The target is mammalian 5-hydroxyisourate hydrolase.

Target sequence: MESKSSPLTTHVLDTASGLPAQGLCLRLSRLEDLTQQWTELRKSYTDPDGRCPGLLTAGQMKPGIYKLSFDTEAYWMKRGQESFYPYVEVVFTIAKETQKFHVPLLLSPWSYTTYRGS

Starting binder sequence: GLEMLFRMSDDYLPELALQLALMVDREVQESGKLAAPIHIDDEDGEGLFRMRLNIGIVPGVRDTAEVRAEIREIERRARELVEDFVRRANQ

Backbone model:
């Protein structure tokens, strides 16, 4: 896996404007084994570069099932744009606490693209 | 849907994803009838990628032969884009 300084990162590009998606609300959650319920670990907003520094710290990383939820409908509503998806979620498994994940999102009103390299 | 499996260096993945997203986003937005999620995943951790494009007809739009032909054309163009990109990346 290509190394990154933070264990979990994202980068959101607004493909309709060609600019980073600033002010997009996202939430990171982890699935609790015992209750089978999602526990929200962090709520954040993308910065002017479309990133969320400090989304998860190295000491907080545990093996498990995680979810990143992007509040895309609210993002488009603030821009006067009708959109299709009420939100976008990416669910992924972290098998080892040493893993690093980059979960980018290319976002438009009616489509999205996400990709994950190792 | 369209599904493609291909081998490529991870270094090129962000550019491929962007070119594909821009093409599909434009087609879907111009249609006004379609929505398209795109996922590209590294299947083996060594650059064997699977791309999934699942174009759907938005609620309220009739599922006609014309709409389906539009979907097939977008899928054809997406396939050509990926094939051409991967070929160049692997030279």

All structures and binding outcomes here are computer predictions, not measurements.

## Design 1: position 35

Substituting A to I at position 35, in a binder loop, is computed to be favorable. Both side chains rest on target F84, and the larger isoleucine may cover that ring better. Binder V58 leaves F84, and binder A36 loses its backbone hydrogen bond to target Y112. This design becomes the baseline.

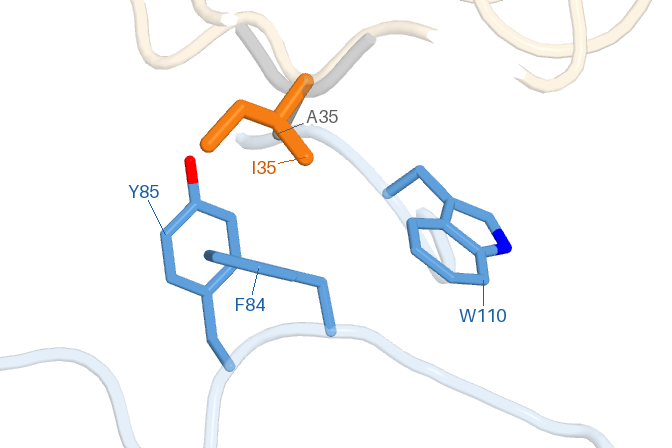
A to I at position 35, with the old side chain gray, the new one orange, and target F84, Y85 and W110 blue. Dashes in these pictures mark polar contacts in a single prediction; the text follows the consensus of the predictions, so the two can differ.

## Design 2: positions 25 and 35

With D to N at position 25 in the first helix and I to L at loop position 35, predicted affinity is far lower. Asparagine keeps the hydrogen bonds to target T15, S108 and S111, while leucine touches target W110 as well as F84, so the contacts do not explain the drop. Either the lost charge or the altered branching could be responsible.

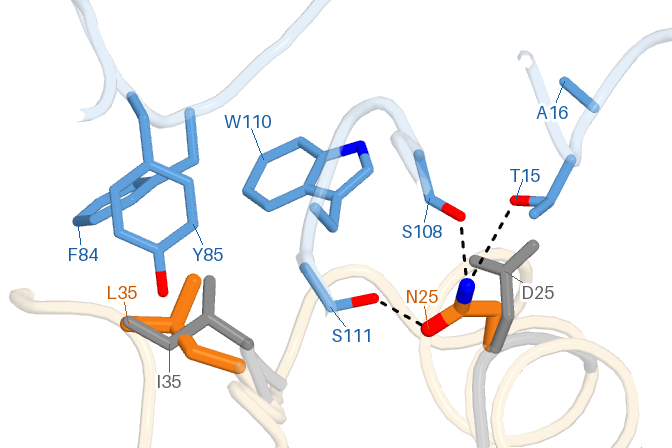
D to N at position 25 and I to L at position 35, with target T15, F84, S108, W110 and S111.

## Design 3: position 40

Changing I to R at position 40, in the binder's second strand, is expected to give a much weaker binder. Isoleucine lies against target Y115 while its backbone pairs with target T114 and R116. The arginine variant cannot be placed reliably, perhaps because a long, charged side chain suits this hydrophobic contact poorly.

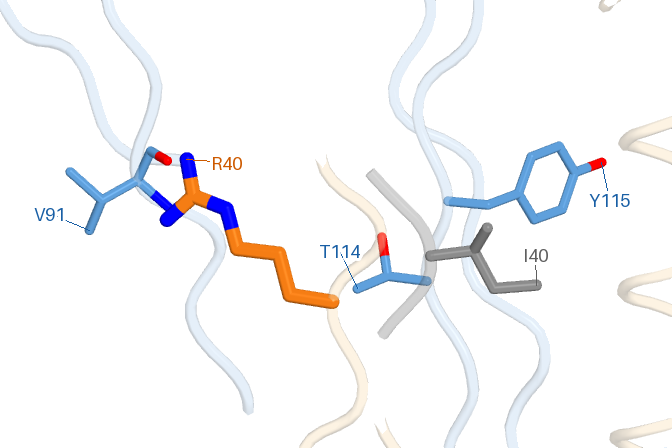
I to R at position 40, overlaid on the baseline pose, with target V91, T114 and Y115.

## Design 4: position 14

P to M at position 14, in the first helix, is computed to be unfavorable. Methionine touches target Y115 as proline does, and binder A36 regains its backbone bond to target Y112. The contacts offer no explanation, though proline's rigidity may help shape this part of the helix.

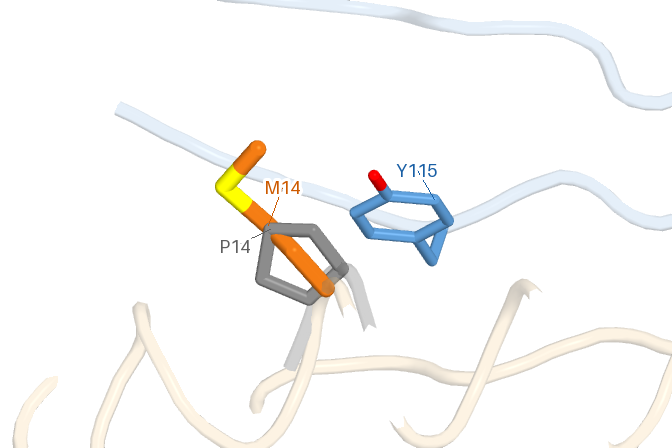
P to M at position 14, beside target Y115.

## Design 5: positions 36 and 42

Two strand substitutions, A to V at position 36 and D to L at position 42, together lower predicted affinity. V36 adds backbone pairing with target Y112. L42 pairs with target R116 and contacts G117 and S118, in a region aspartate only grazes. However, binder D25 loses its hydrogen bonds to target T15 and S111, and binder I40 leaves target Y115. These losses may outweigh the gains, but neither substitution can be singled out.

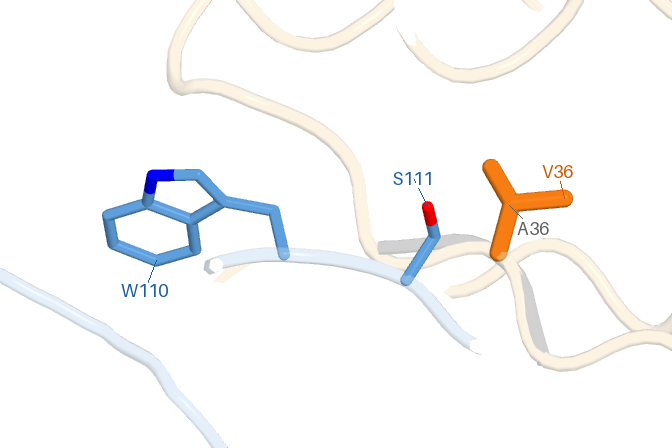
A to V at position 36, with target W110 and S111.

## Design 6: position 28

V to I at position 28, in the first helix, leaves predicted affinity about the same. Valine sits against target W110, whereas isoleucine only brushes it. Binder D25 also loses its hydrogen bonds to target T15 and S111, suggesting that these particular bonds are dispensable. The baseline keeps valine.

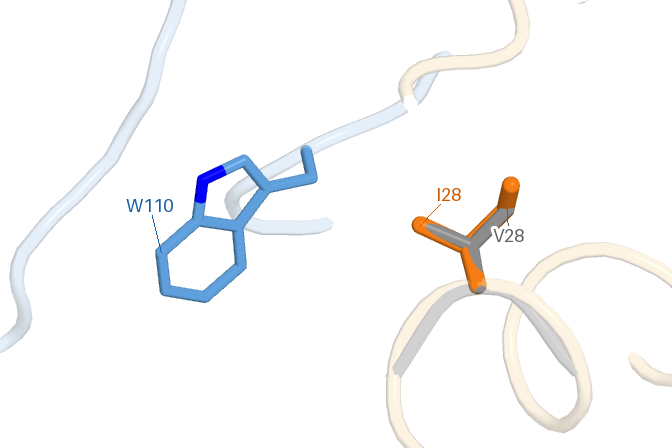
V to I at position 28, near target W110.

## Design 7: position 37

P to S at position 37, in the second strand, is computed to be strongly favorable. Both residues contact target Y112, and the gains appear elsewhere: the backbone of binder A36 bonds to target Y85 and Y112, and binder D41 forms a salt bridge with target R116. Proline restricts backbone geometry and lacks an amide hydrogen, so replacing it probably lets the strand pair more regularly. This is the new baseline.

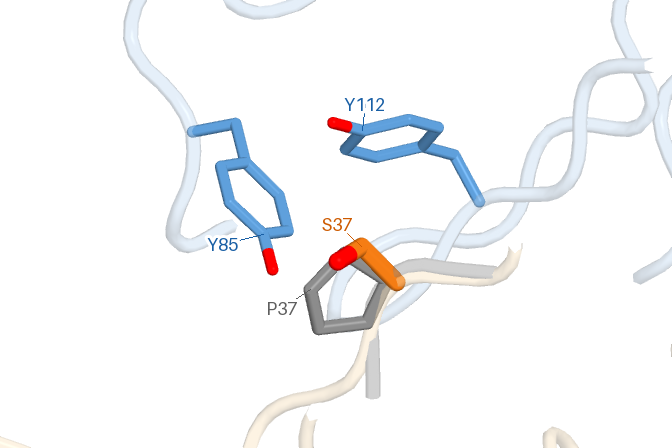
P to S at position 37, with target Y85 and Y112.

## Design 8: positions 22 and 41

Combining L to A at helix position 22 with D to N at strand position 41 is computed to be roughly neutral. Alanine gives up leucine's contact with target T15, and asparagine gives up the salt bridge to target R116. Either these matter little, or new packing between binder L18 and target L106 compensates. Neither substitution is kept.

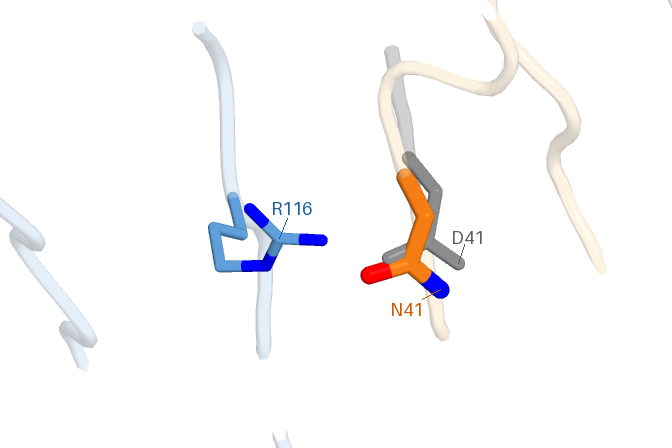
D to N at position 41, near target R116.

## Design 9: position 18

Predicted affinity hardly moves with L to I at position 18, in the first helix. Leucine skims target L13 and L106, while isoleucine settles against L106. Binder D25 loses its hydrogen bond to target S108, possibly offsetting the closer hydrophobic fit. The baseline stands.

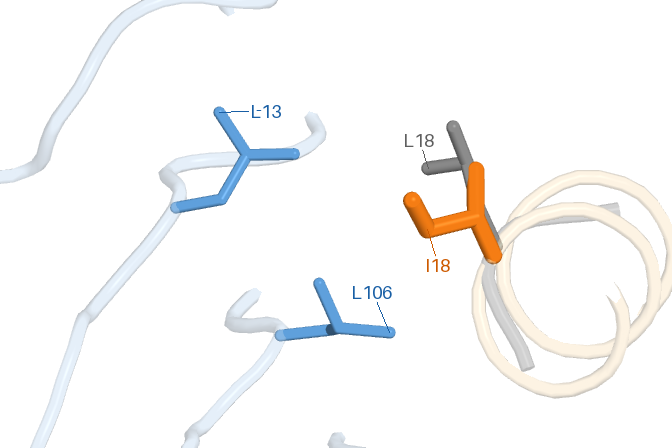
L to I at position 18, with target L13 and L106.

## Design 10: position 38

The design with I to V at strand position 38 is expected to bind about as well as the baseline. Valine preserves the backbone pairing with target Y112 and T114 and the packing against T113. Both side chains are beta-branched and suit a strand, which may explain the tolerance. Isoleucine stays.

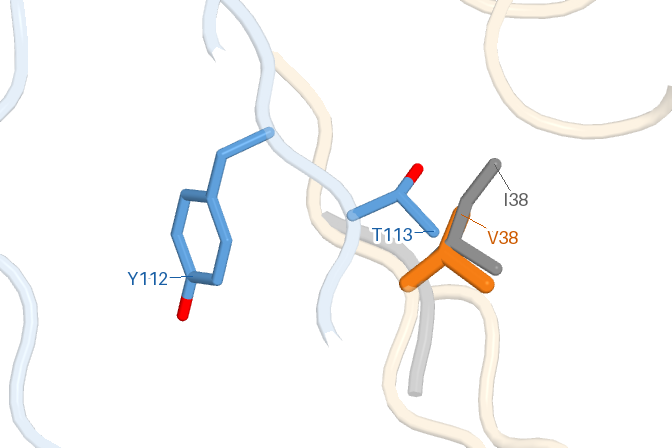
I to V at position 38, with target Y112 and T113.

## Design 11: position 36

A to T at position 36, in the second strand, is computed to be about neutral. Threonine retains the backbone bonds to target Y85, W110 and Y112 and adds a hydrogen bond to S111. Lost packing of binder D25 on target S108 and binder V28 on target W110 may cancel that gain. Alanine is retained.

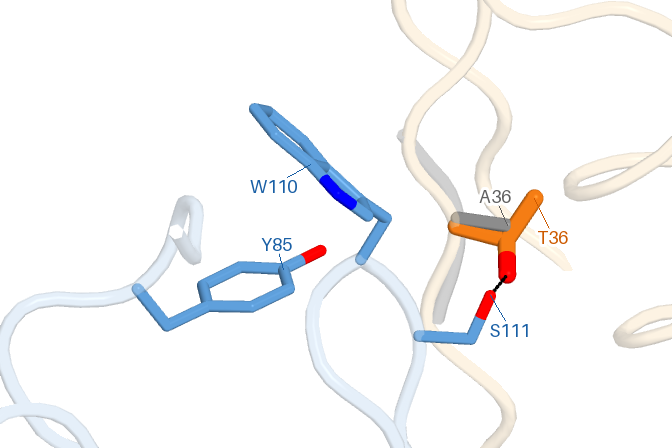
A to T at position 36, with target Y85, W110 and S111.

## Design 12: position 36

A to L at the same strand position is expected to make a weaker binder. The backbone bonds persist, but binder A21, L22 and D25 lose their packing against target T113, T15 and S108, respectively. Since threonine is tolerated, leucine's greater bulk may be what eases the helix away from the target.

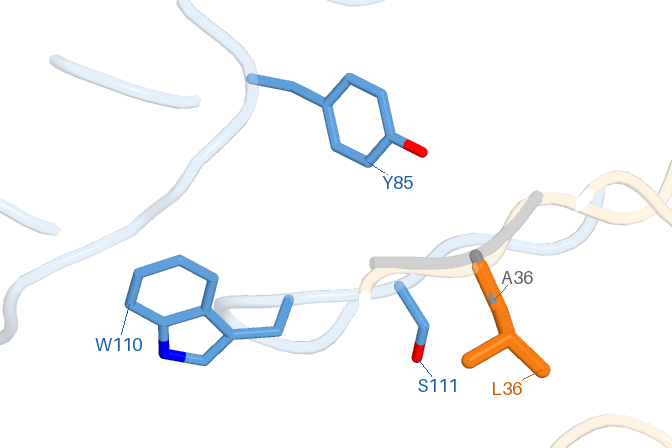
A to L at position 36, with target Y85, W110 and S111.

## Design 13: position 38

With I to W at strand position 38, predicted affinity is much lower. Isoleucine fits against target T113 in the middle of the paired strand, whereas the tryptophan variant has no dependable bound arrangement. The space apparently accommodates isoleucine or valine but not a large indole ring.

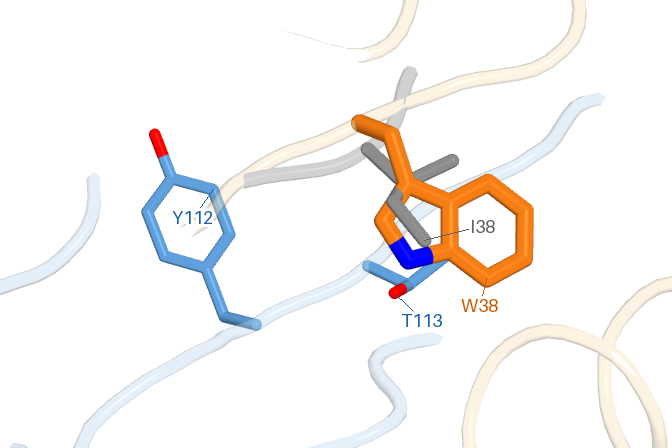
I to W at position 38, with target Y112 and T113.

## Design 14: position 17

A to I at position 17, in the first helix, makes little difference to predicted affinity. Isoleucine keeps alanine's contact with target Y115 and also reaches L106. Binder F49 replaces binder P14 against Y115, and binder D42 loses a hydrogen bond to target S118, so the contacts seem redistributed rather than improved. The substitution is not carried forward.

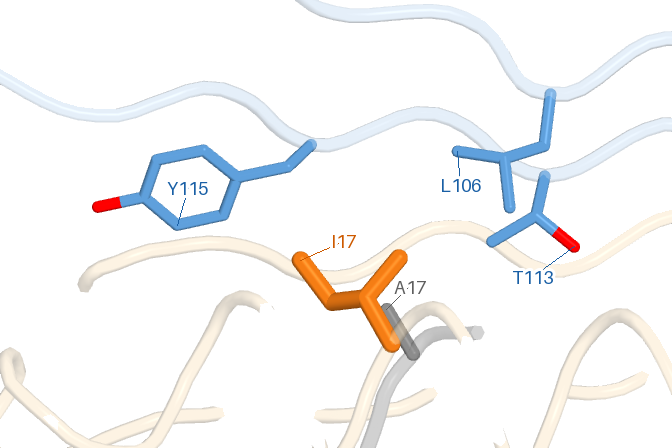
A to I at position 17, with target L106, T113 and Y115.

## Design 15: positions 35 and 56

Two loop substitutions, I to A at position 35 and G to P at position 56, give higher predicted affinity. Alanine still touches target F84 and W110, and proline meets F84 where glycine has no stable contact. The backbone of binder S37 gains a bond to target Y85, although binder D25 and V28 lose some contacts. Proline may stiffen its loop while covering the aromatic ring, but its effect is not isolated. Both substitutions enter the baseline.

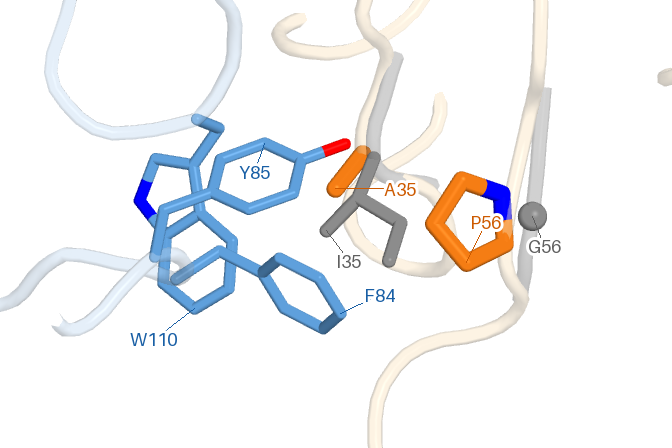
I to A at position 35 and G to P at position 56, with target F84, Y85 and W110.

## Design 16: position 35

A to M at loop position 35 is computed to be unfavorable. Methionine keeps contact with target F84 and trades W110 for Y85. Binder P56 and P59 come off F84, and binder V58 comes off W110. The long side chain probably displaces this neighboring loop, at a cost that new contacts from binder Q29 and D42 do not repay.

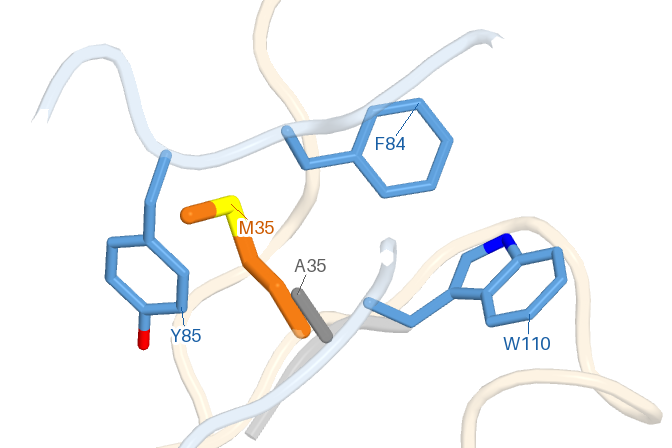
A to M at position 35, with target F84, Y85 and W110.

## Design 17: position 39

H to L at strand position 39 leaves predicted affinity essentially unchanged. Histidine hydrogen bonds to target Y112 and lies against Y112 and T114, while leucine only grazes T114. Binder V58 gains contact with target F84. Histidine's interactions appear nonessential, though it remains in the baseline.

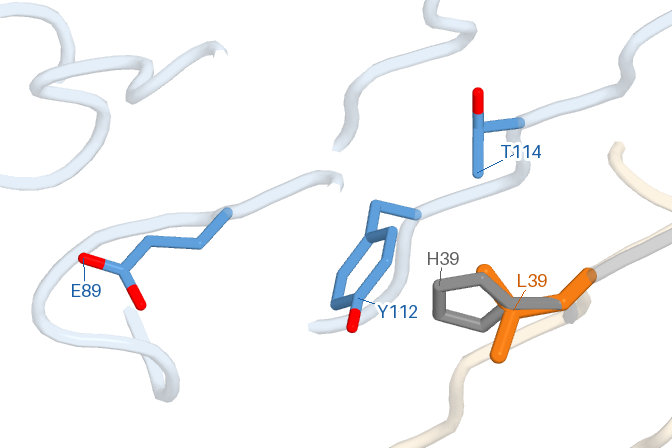
H to L at position 39, with target E89, Y112 and T114.

## Design 18: position 18

Repeated on the current baseline, L to I at helix position 18 is again computed to be about neutral. Isoleucine sits closer against target L106, and binder D42 picks up contacts with target G117 and S118. These additions bring no evident benefit, and leucine stays.

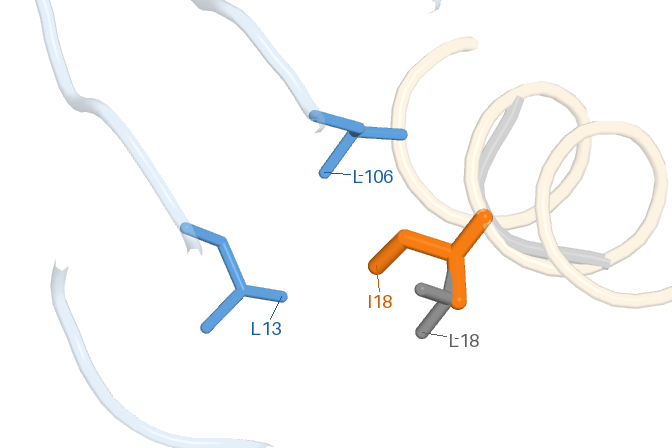
L to I at position 18, with target L13 and L106.

## Design 19: position 34

L to Y at position 34, in a loop, is expected to give a binder of similar strength. Leucine only just reaches target W110, and tyrosine makes no lasting target contact, which suggests a peripheral position. Binder V28 and D42 gain contacts without changing the outcome, and the baseline holds.

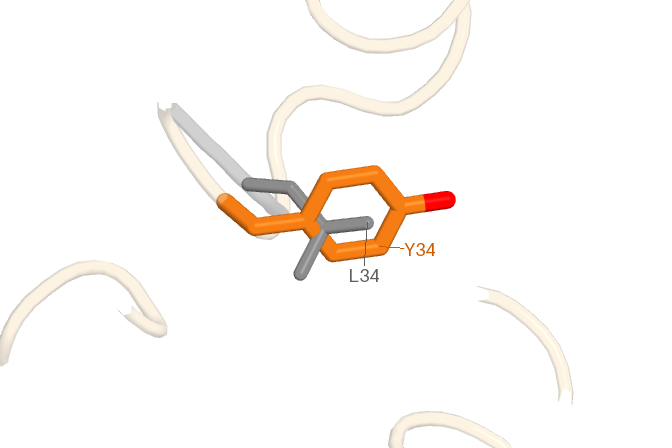
L to Y at position 34, with no target residue near enough to show.

## The final design and what the target favors

The best design overall is design 15, whose predicted affinity is far higher than that of the starting binder and whose interface is modelled with confidence. It carries P to S at position 37 and G to P at position 56, with position 35 back at its original alanine.

Final binder sequence: GLEMLFRMSDDYLPELALQLALMVDREVQESGKLAASIHIDDEDGEGLFRMRLNIPIVPGVRDTAEVRAEIREIERRARELVEDFVRRANQ

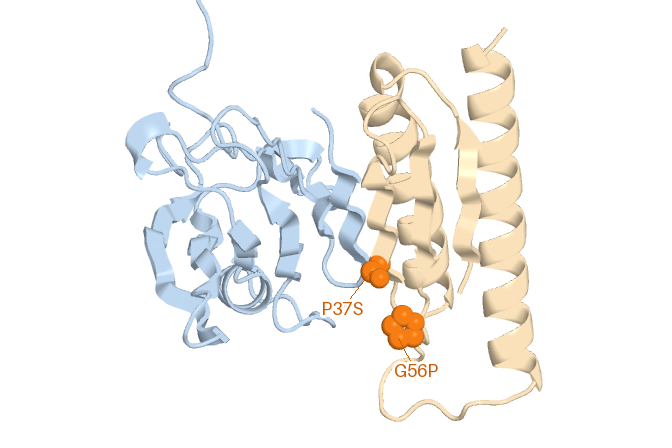
The final complex, with the target pale blue, the binder pale orange, and side chains that differ from the start as orange spheres.

The predictions favor a binder strand that pairs through positions 36, 38 and 40 with the target backbone from W110 to R116. Serine in place of proline at binder position 37 gives the clearest gain. The strand does best with a small residue at 36, isoleucine or valine at 38, and hydrophobic isoleucine at 40. Leucine at 36, tryptophan at 38 and arginine at 40 are the choices to avoid.

Around target F84 and W110, the predictions favor compact nonpolar contacts from binder A35, P56, V58 and P59. Isoleucine at 35 helps while position 56 is glycine, but methionine at 35 is unfavorable alongside P56.

On the binder helix, nonpolar L13, P14 and A17 cover target Y115, A21 meets target L106 and T113, and D25 hydrogen bonds to target S108 and S111. Proline is preferred to methionine at 14, and aspartate is the cautious choice at 25, although asparagine is never tested alone. Substitutions that add a local contact at binder positions 17 and 18, or remove one at 22, 28, 39 and 41, barely shift predicted affinity. The predictions respond most to a well-paired strand with side chains that fit beside it.